# Designing a minibinder against a Maf-like protein

The target is a Maf-like protein from Bacteria candidate phyla.

Target sequence: MKIVVCGSMTNFLKMLKLKKELGTLGHKVILPNPDTDDQLKEIAANKYVDTHQIKIKYDYIRKHYNHIVEADCVLIANYDKNRTKNYVGGNSFLEMGFAYSMNKPIFLLNPIPEIDFYYHEMVAMQPIILNGDLKLLESLSKPYTKPLTTTTKSIFTQP

Starting binder sequence: NARAERIREYREFLEDMLGADAFERALARAKEALGGDDDDDDDDDDVLEDALAAVAAHVIRHFLNGDDSDVLEIVIRNKDGERVVFRLRL

The two are predicted to dock like this:
Amino acid sequence: MKIVVCGSMTNFLKMLKLKKELGTLGHKVILPNPDTDDQLKEIAANKYVDTHQIKIKYDYIRKHYNHIVEADCVLIANYDKNRTKNYVGGNSFLEMGFAYSMNKPIFLLNPIPEIDFYYHEMVAMQPIILNGDLKLLESLSKPYTKPLTTTTKSIFTQP
Amino acid sequence: NARAERIREYREFLEDMLGADAFERALARAKEALGGDDDDDDDDDDVLEDALAAVAAHVIRHFLNGDDSDVLEIVIRNKDGERVVFRLRL
């Protein structure tokens, strides 16, 4: 299965370890790549710092969108960040939305973070929670299909 | 303290990716190549960090490119500008 792994570049080393583990299970993995040799050297020297200006300069949103178009699913590597458990950043949330709109499965490595302003939207996208069990990807790799509930009368009952 | 924590994090990562035996061999070879003169500054935090970074760069490139090979090639330029090449079975 071809998997796009999404996550903060501050966790790039953890995502690379995840790629190795998924590779031993027979998956092809696409990571957020360093754009330059200098960025790779910063990561290797453990000096990388996450900056928003890098994201704009290198058009990461379009690049990640195109990776998801070519993939079978998205895996959100929601490690802890800054005392927030299972952190999902804005980029990862956006990429969940891309996968959802393409009817591609969304996996979370860890449970959905309890962050008020997007919690319900994440639940509504119906991600599959691995809880670190990467073998679940093989048994759940079928293309996601929308429930038929969008045609129910509940659509017409507005609060 | 922050430096020591970064070194520990990188050691742990590289041990996980390579296995302890291959990691220790890679680190020793990298430290030898980058230290050059082995009289005074064995285990200097600067030499250790540079060696870890050099090994990490090759490990990152190997696994990022999806290389399925069991052999990792590490290329380091020593202080004389010479290429030191060694291979590790993963």
């Amino acid at each position: 299965m071809k998997i796009v792994v999404c996550g903060s570049m501050t966790n790039f080393l953890k995502m690379l370890k995840l790629k190795k583990e998924l590779g031993t299970l027979g998956h092809k993995v696409i990571l957020p790549n360093p754009d330059t040799d200098d960025q790779l050297k910063e990561i290797a020297a453990n000096k990388y710092v996450d900056t928003h200006q890098i994201k704009i300069k290198y058009d990461y949103i379009r690049k990640h969108y195109n990776h998801i178009v070519e993939a079978d699913c998205v895996l959100i590597a929601n490690y802890d960040k800054n005392r927030t458990k299972n952190y999902v950043g804005g980029n990862s949330f956006l990429e969940m939305g891309f996968a959802y709109s393409m009817n591609k499965p969304i996996f979370l490595l860890n449970p959905i973070p309890e962050i008020d302003f997007y919690y319900h939207e994440m639940v509504a996208m119906q991600p599959i929670i691995l809880n670190g069990d990467l073998k679940l990807l093989e048994s759940l790799s079928k293309p996601y299909t929308k429930p038929l509930t969008t045609t129910t009368k509940s659509i017409f009952t507005q609060p | 303290n922050a430096r020591a924590e970064r070194i520990r994090e990188y050691r742990e990562f590289l041990e996980d990716m390579l296995g302890a035996d291959a990691f220790e061999r890679a680190l020793a070879r990298a430290k030898e190549a980058l230290g050059g003169d082995d009289d005074d500054d064995d285990d200097d935090d600067d030499v250790l960090e540079d060696a870890l970074a050099a090994v990490a760069a090759h490990v990152i490139r190997h696994f990022l490119n999806g290389d399925d090979s069991d052999v990792l090639e590490i290329v380091i330029r020593n202080k004389d500008g010479e290429r030191v090449v060694f291979r590790l079975r993963l």

Every structure and binding outcome here is a computed prediction, not a measurement.

## The contact faces of helices 1 and 3

Round 1 changes A to F at position 53, in binder helix 3. Once this replacement is made, the binder is predicted to hold the target about as before. The alanine rests against target A45, and the phenylalanine reaches A44 as well, but binder A56 loses its own contact with A44. The ring seems to trade one contact for another, so the starting design remains the parent sequence, the best so far and the base for the next round.

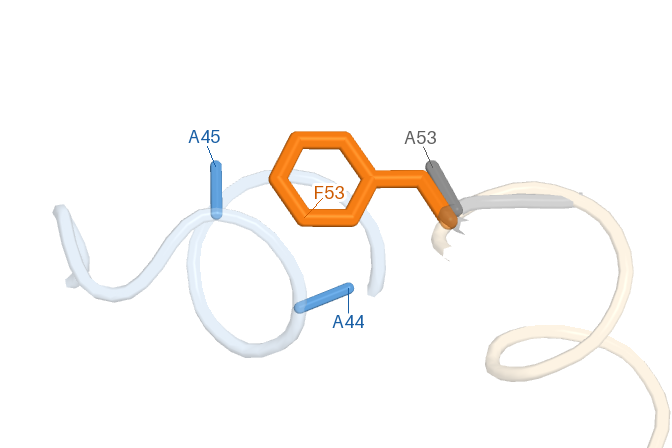
A to F at position 53, with the old side chain in gray, the new one in orange, and target A44 and A45 in blue. The close-ups each come from a single predicted structure, whose polar contacts are dashed; the text follows the consensus of the predictions, so the two can differ.

Round 2 changes F to K at position 13 and D to L at position 16, both in helix 1. The pair is predicted to be unfavorable for binding. In the parent sequence, F13 lies against target L13 and L16, while D16 forms a salt bridge with target K17. The variant has no reliable pose, but it plausibly suffers from putting a charge beside leucines and taking away the lysine's partner. Neither replacement is kept.

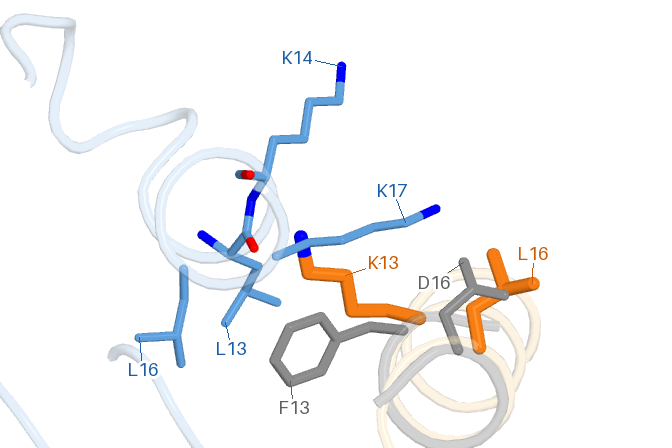
F to K at position 13 and D to L at position 16, laid onto the parent pose near target L13, L16 and K17.

Round 3 changes I to V at position 60 and L to M at position 64, in helix 3. Binding-wise, the variant is predicted to be impaired, and it is dropped. Binder I60 sits in a hydrophobic patch made of target F12, L13, L16, L40 and A44. One turn along, L64 touches target F12, L16, L31 and N33. The variant cannot be placed with confidence, and this round alone cannot say which replacement is responsible.

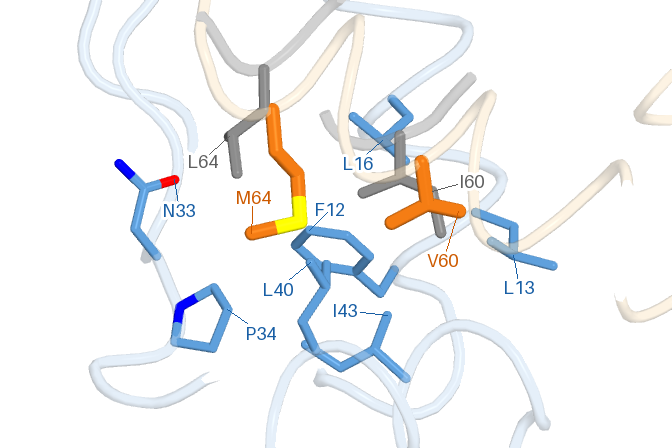
I to V at position 60 and L to M at position 64, with target F12, L16, N33 and L40.

Round 4 changes I to L at position 60 and L to K at position 64. Introduced into this binder, the pair is a large predicted setback, and the parent sequence stays. No dependable pose emerges. Leucine keeps position 60 hydrophobic but branches differently, and lysine would bring a charge close to target F12 and L16, where shedding its water is probably costly.

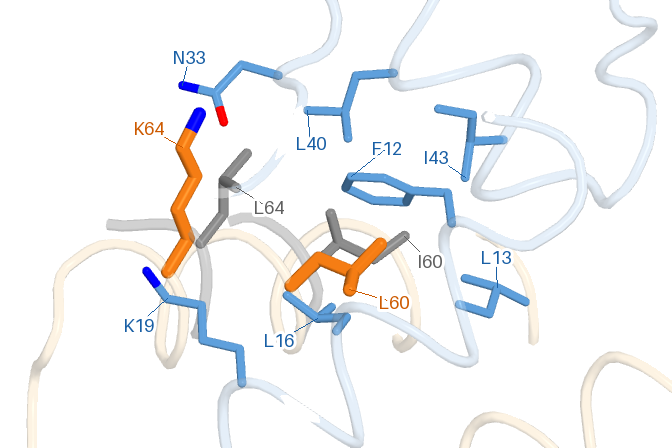
I to L at position 60 and L to K at position 64, laid onto the parent pose near target F12, L16, K19 and L40.

Round 5 changes Y to D at position 10, in helix 1, and R to A at position 61, in helix 3. With both in place, the binder is expected to bind more loosely, so neither is kept. Binder Y10 touches target L13, A44 and N46 and hydrogen-bonds to the backbone of I43 and N46, while binder R61 pairs with target D37. The new pose is uncertain, but aspartate is unlikely to match the ring's packing, and alanine cannot make a salt bridge.

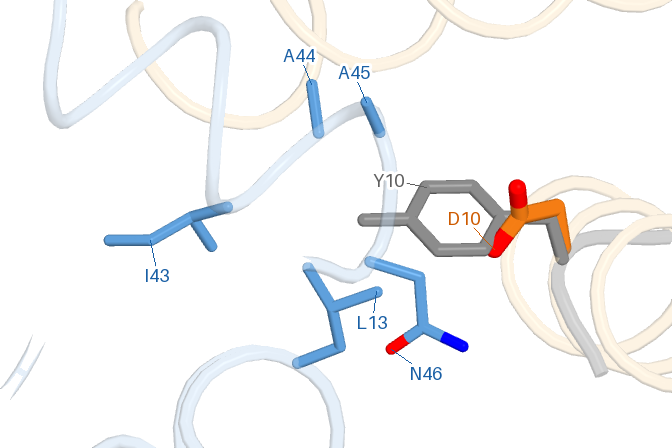
Y to D at position 10, with target L13, I43, A44 and N46.

Round 6 changes R to M at position 6, in helix 1, and I to K at position 60. The pair is computed to be strongly unfavorable for binding and is discarded. Binder R6 leans only on target N46, whereas I60 occupies the middle of the hydrophobic patch. A buried lysine is the natural suspect, though there is no trustworthy pose and neither replacement is tested alone.

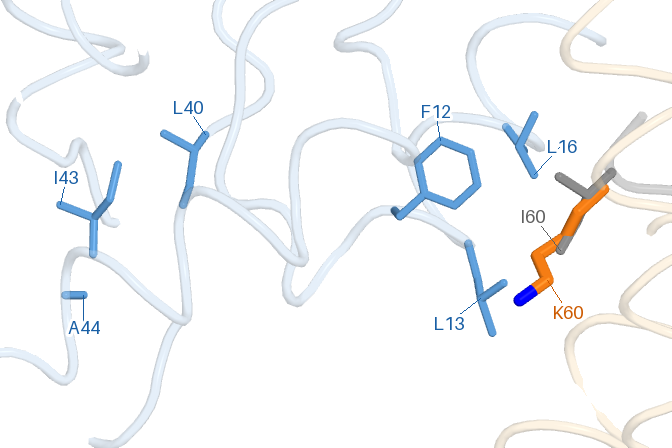
I to K at position 60, with target F12, L13, L16 and L40.

Round 7 changes I to V at position 60 and F to N at position 63, also in helix 3. Binding-wise, the prediction is for a severely impaired variant, and the parent sequence stands. Binder F63 lies against target L16 and K20. The new contacts are unresolved, but both replacements remove nonpolar surface near target L16, which may leave too little to hold that region.

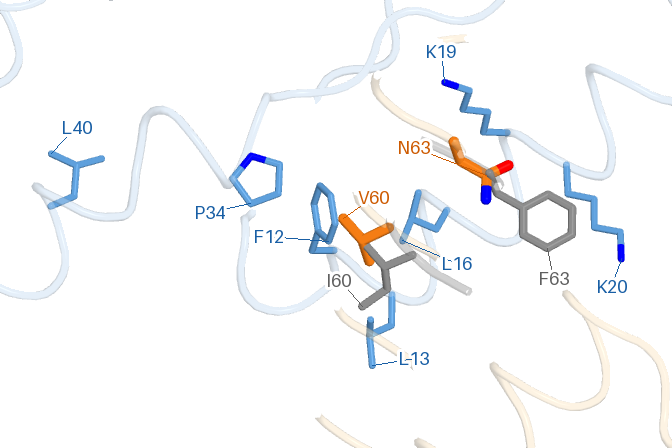
I to V at position 60 and F to N at position 63, with target F12, L16, K20 and L40.

Round 8 changes I to Y at position 60. Introduced alone, it is a predicted setback for binding and is not kept. The isoleucine's contacts across the hydrophobic patch give way to a complex with no settled pose. Here the loss does belong to position 60, and the likely reason is that a broad ring with a polar tip fits poorly in a space that suits a compact aliphatic group.

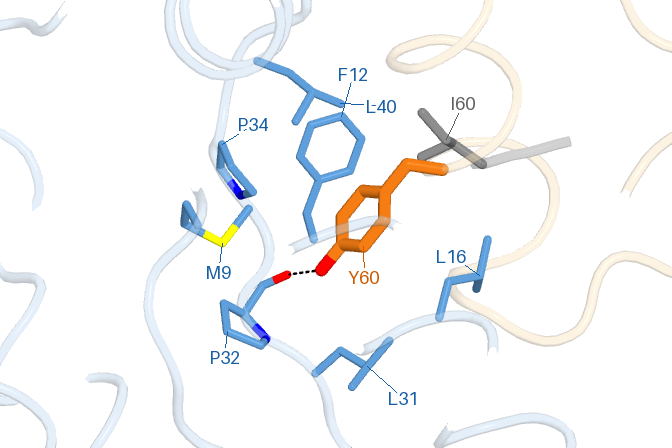
I to Y at position 60, with target F12, L16, L31, P34 and L40.

Round 9 changes E to G at position 9 and F to W at position 13, in helix 1. Once these are made, the binder is predicted to bind more loosely, and both are dropped. Binder E9 has no steady target contact, while F13 covers target L13 and L16. Glycine may weaken the helix, or tryptophan may be too bulky for those leucines, but there is no reliable pose to check either idea.

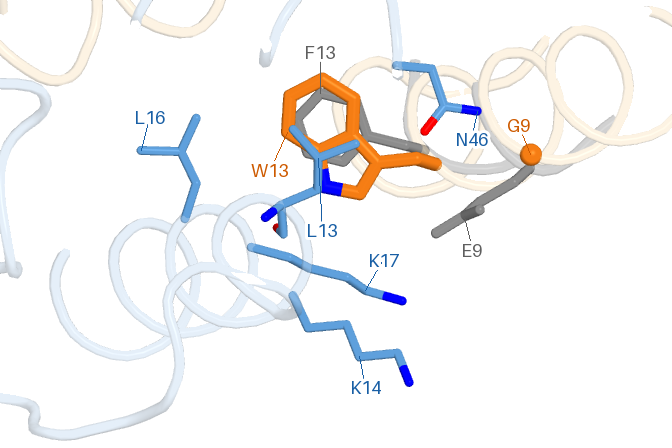
E to G at position 9 and F to W at position 13, laid onto the parent pose near target L13, L16, K17 and N46.

## Helix 3 and the loop that follows it

Round 10 changes L to M at position 64. The replacement is predicted to be favorable for binding, and this variant becomes the parent sequence. Methionine keeps target F12 and N33, exchanges L16 and L31 for P34 and L40, and gains a backbone hydrogen bond to target K19. Elsewhere, binder F13 loses target L16. A flexible, unbranched side chain may follow this surface better. The result also points to the valine at position 60 as the problem in round 3.

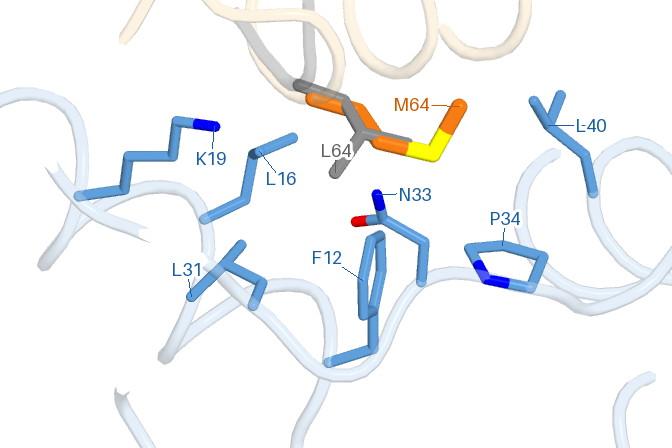
L to M at position 64, with target F12, K19, N33, P34 and L40.

Round 11 changes A to S at position 53 and G to D at position 66, in the loop after helix 3. Binding-wise, the variant is predicted to be improved, and both replacements join the parent sequence. Binder S53 still touches target A45 and adds a hydrogen bond to the backbone of A44. Where G66 only grazes target K19, D66 forms a salt bridge with it. Each new polar group finds a partner, so either or both could supply the gain.

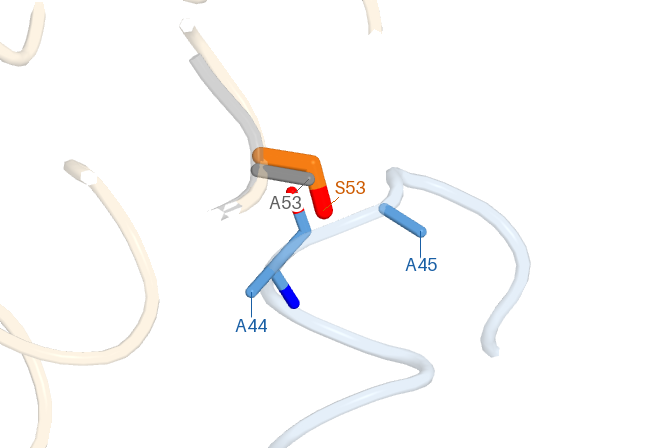
A to S at position 53, with target A44 and A45.

## In and around the target's hydrophobic patch

Round 12 changes E to K at position 9 and Y to F at position 10. Introduced together, they are a predicted setback and are not carried forward. Position 9 has no steady contact before or after. Binder F10 keeps the packing against target L13, A44 and N46 but lacks the tyrosine's hydrogen bonds to the target backbone. Binder S53 also loses target A45, and M64 loses target L40. Giving these up with nothing in return may explain the result, though the charge reversal could contribute.

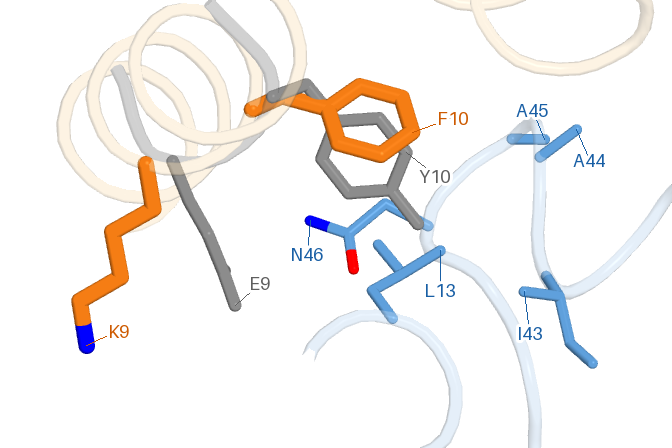
E to K at position 9 and Y to F at position 10, with target L13, I43, A44 and N46.

Round 13 changes M to Y at position 17, in helix 1, and R to F at position 61. With these in place, the binder is expected to bind far more loosely, and the parent sequence stays. Binder M17 fits against target L16, K17 and K20, while R61 pairs with target D37 and by now also touches L40. The variant's pose is unclear. Phenylalanine cannot replace the salt bridge, and a rigid tyrosine may not fit where methionine does.

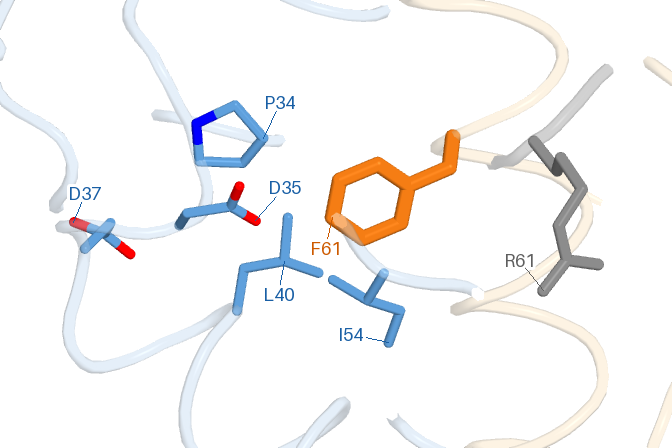
R to F at position 61, with target P34, D35, D37 and L40.

Round 14 changes E to D at position 9 and F to M at position 63. The pair is predicted to be highly unfavorable for binding and is dropped. Position 9 again makes no steady contact. Binder M63 keeps target L16 but loses K20 and the backbone hydrogen bond that F63 makes to target K19 in this parent sequence.

The neighbors shift too. Binder M64 loses its own bond to K19 while gaining target L16 and L31, M17 loses target L16, A56 loses target A44, and Y10 gains a hydrogen bond to the A44 backbone. The ring at position 63 may brace this end of helix 3, although aspartate is also a poorer helix former than glutamate.

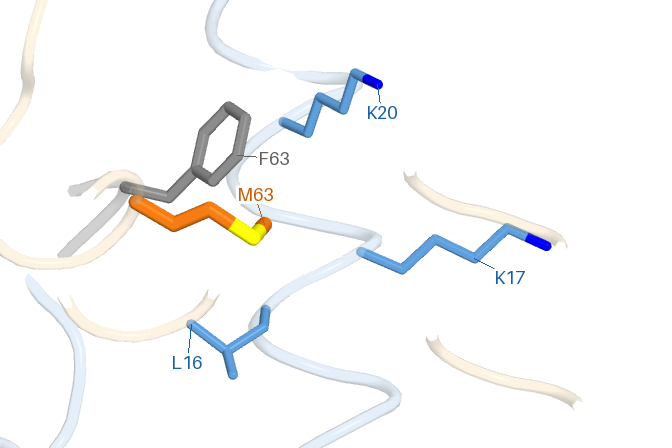
F to M at position 63, with target L16, K17 and K20.

Round 15 changes S to F at position 53 and I to M at position 60. Binding-wise, the variant is computed to be impaired, so the parent sequence holds. Binder M60 touches the same target residues as I60, while F53 rests on target A44 and A45 without the serine's hydrogen bond. Binder A56 loses target A44, Y10 trades packing on target N46 for a bond to the A44 backbone, and E9 picks up target L13. Phenylalanine is neutral against alanine in round 1, so the cost may lie in losing the serine or in a poorer methionine fit.

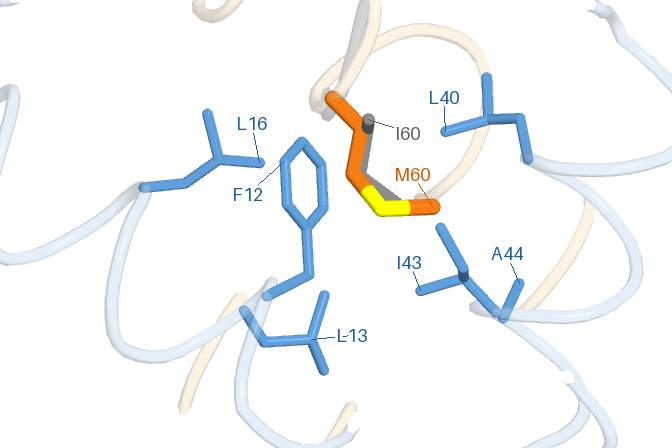
I to M at position 60, with target F12, L13, L16, L40 and A44.

Round 16 changes Y to L at position 10 and A to L at position 57, in helix 3. Introduced into this binder, the pair is a predicted improvement, and it enters the parent sequence. Binder A57 hardly reaches target L40 and A44, whereas L57 packs against both. Binder L10 touches target A45 and N46, giving up L13, A44 and the tyrosine's hydrogen bonds. Binder R6 gains a backbone hydrogen bond to target N46 and touches K47 despite their like charges, while M64 loses target L40.

Evidently the tyrosine's bonds are dispensable in this setting, perhaps because new contacts compensate, as they do not in round 12. Neither leucine can be credited alone.

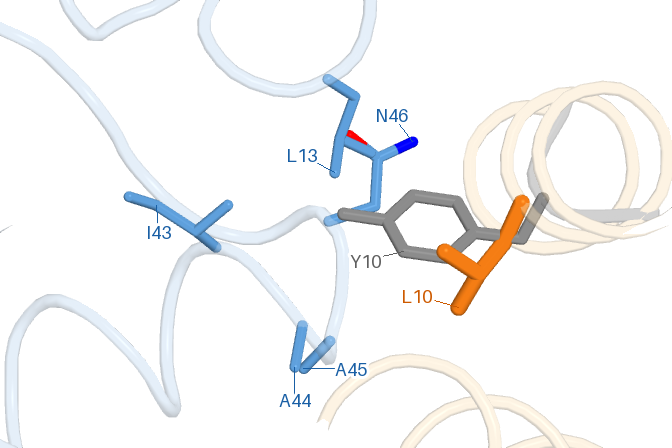
Y to L at position 10, with target L13, A44, A45 and N46.

## The binder's acidic loop and strands

Round 17 changes D to G at position 38, in a loop, and V to T at position 75, in strand 1. Once both are made, the binder is predicted to bind about as before. Neither position has a steady target contact with the old or the new side chain, which fits the result. The parent sequence is retained.

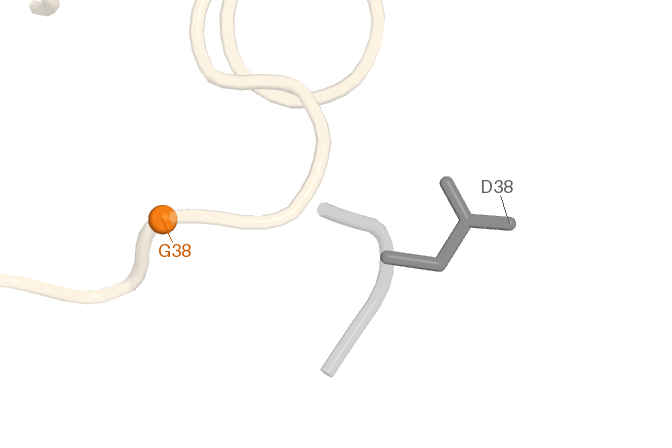
D to G at position 38, with the old binder laid onto the new pose and no target residue close enough to draw.

Round 18 changes V to T at position 85, in strand 2. The replacement is predicted to be neutral for binding and is not kept. Threonine is close to valine in shape, and neither engages the target steadily.

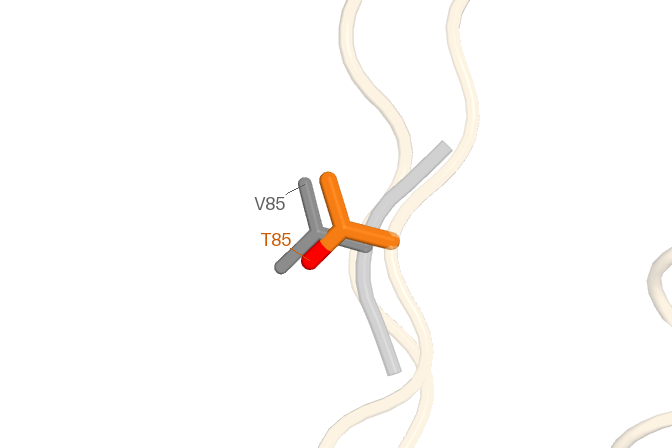
V to T at position 85, with no target residue close enough to draw.

## The interface as a whole

The best design comes from round 16 and is predicted to bind far better than the start, with a confidently modelled interface. It carries Y to L at position 10, A to S at position 53, A to L at position 57, L to M at position 64 and G to D at position 66.

Final binder sequence: NARAERIRELREFLEDMLGADAFERALARAKEALGGDDDDDDDDDDVLEDALSAVALHVIRHFMNDDDSDVLEIVIRNKDGERVVFRLRL

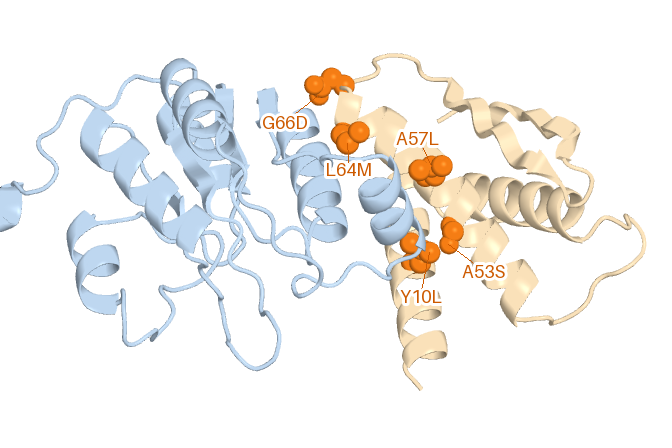
The final complex, with the target in pale blue, the binder in pale orange, and side chains that differ from the start as orange spheres.

The predictions favor a closely fitted hydrophobic center on helix 3. That means isoleucine at position 60 against target L13, L16, L40 and A44, leucine at 57 over L40 and A44, phenylalanine at 63 against L16 and K20, and methionine at 64 reaching F12, N33 and P34. From helix 1, binder F13 and M17 extend this cover across target L13, L16, K17 and K20.

Around that center, they favor complementary charges: binder D16 with target K17, binder R61 with target D37, and binder D66 with target K19. Near target A45 and N46, leucine serves at position 10 when paired with L57, and a small serine suits position 53, although its hydrogen bond is absent from the final model. Binder R6 and E9 both hydrogen-bond to target N46 in that model.

The predictions argue against lysine at positions 13, 60 or 64, removing the ring at 63, and breaking the salt bridges, though all of this rests on paired replacements. Position 60 deserves the most caution, since every variant that replaces its isoleucine is predicted to bind worse, even when the newcomer is hydrophobic.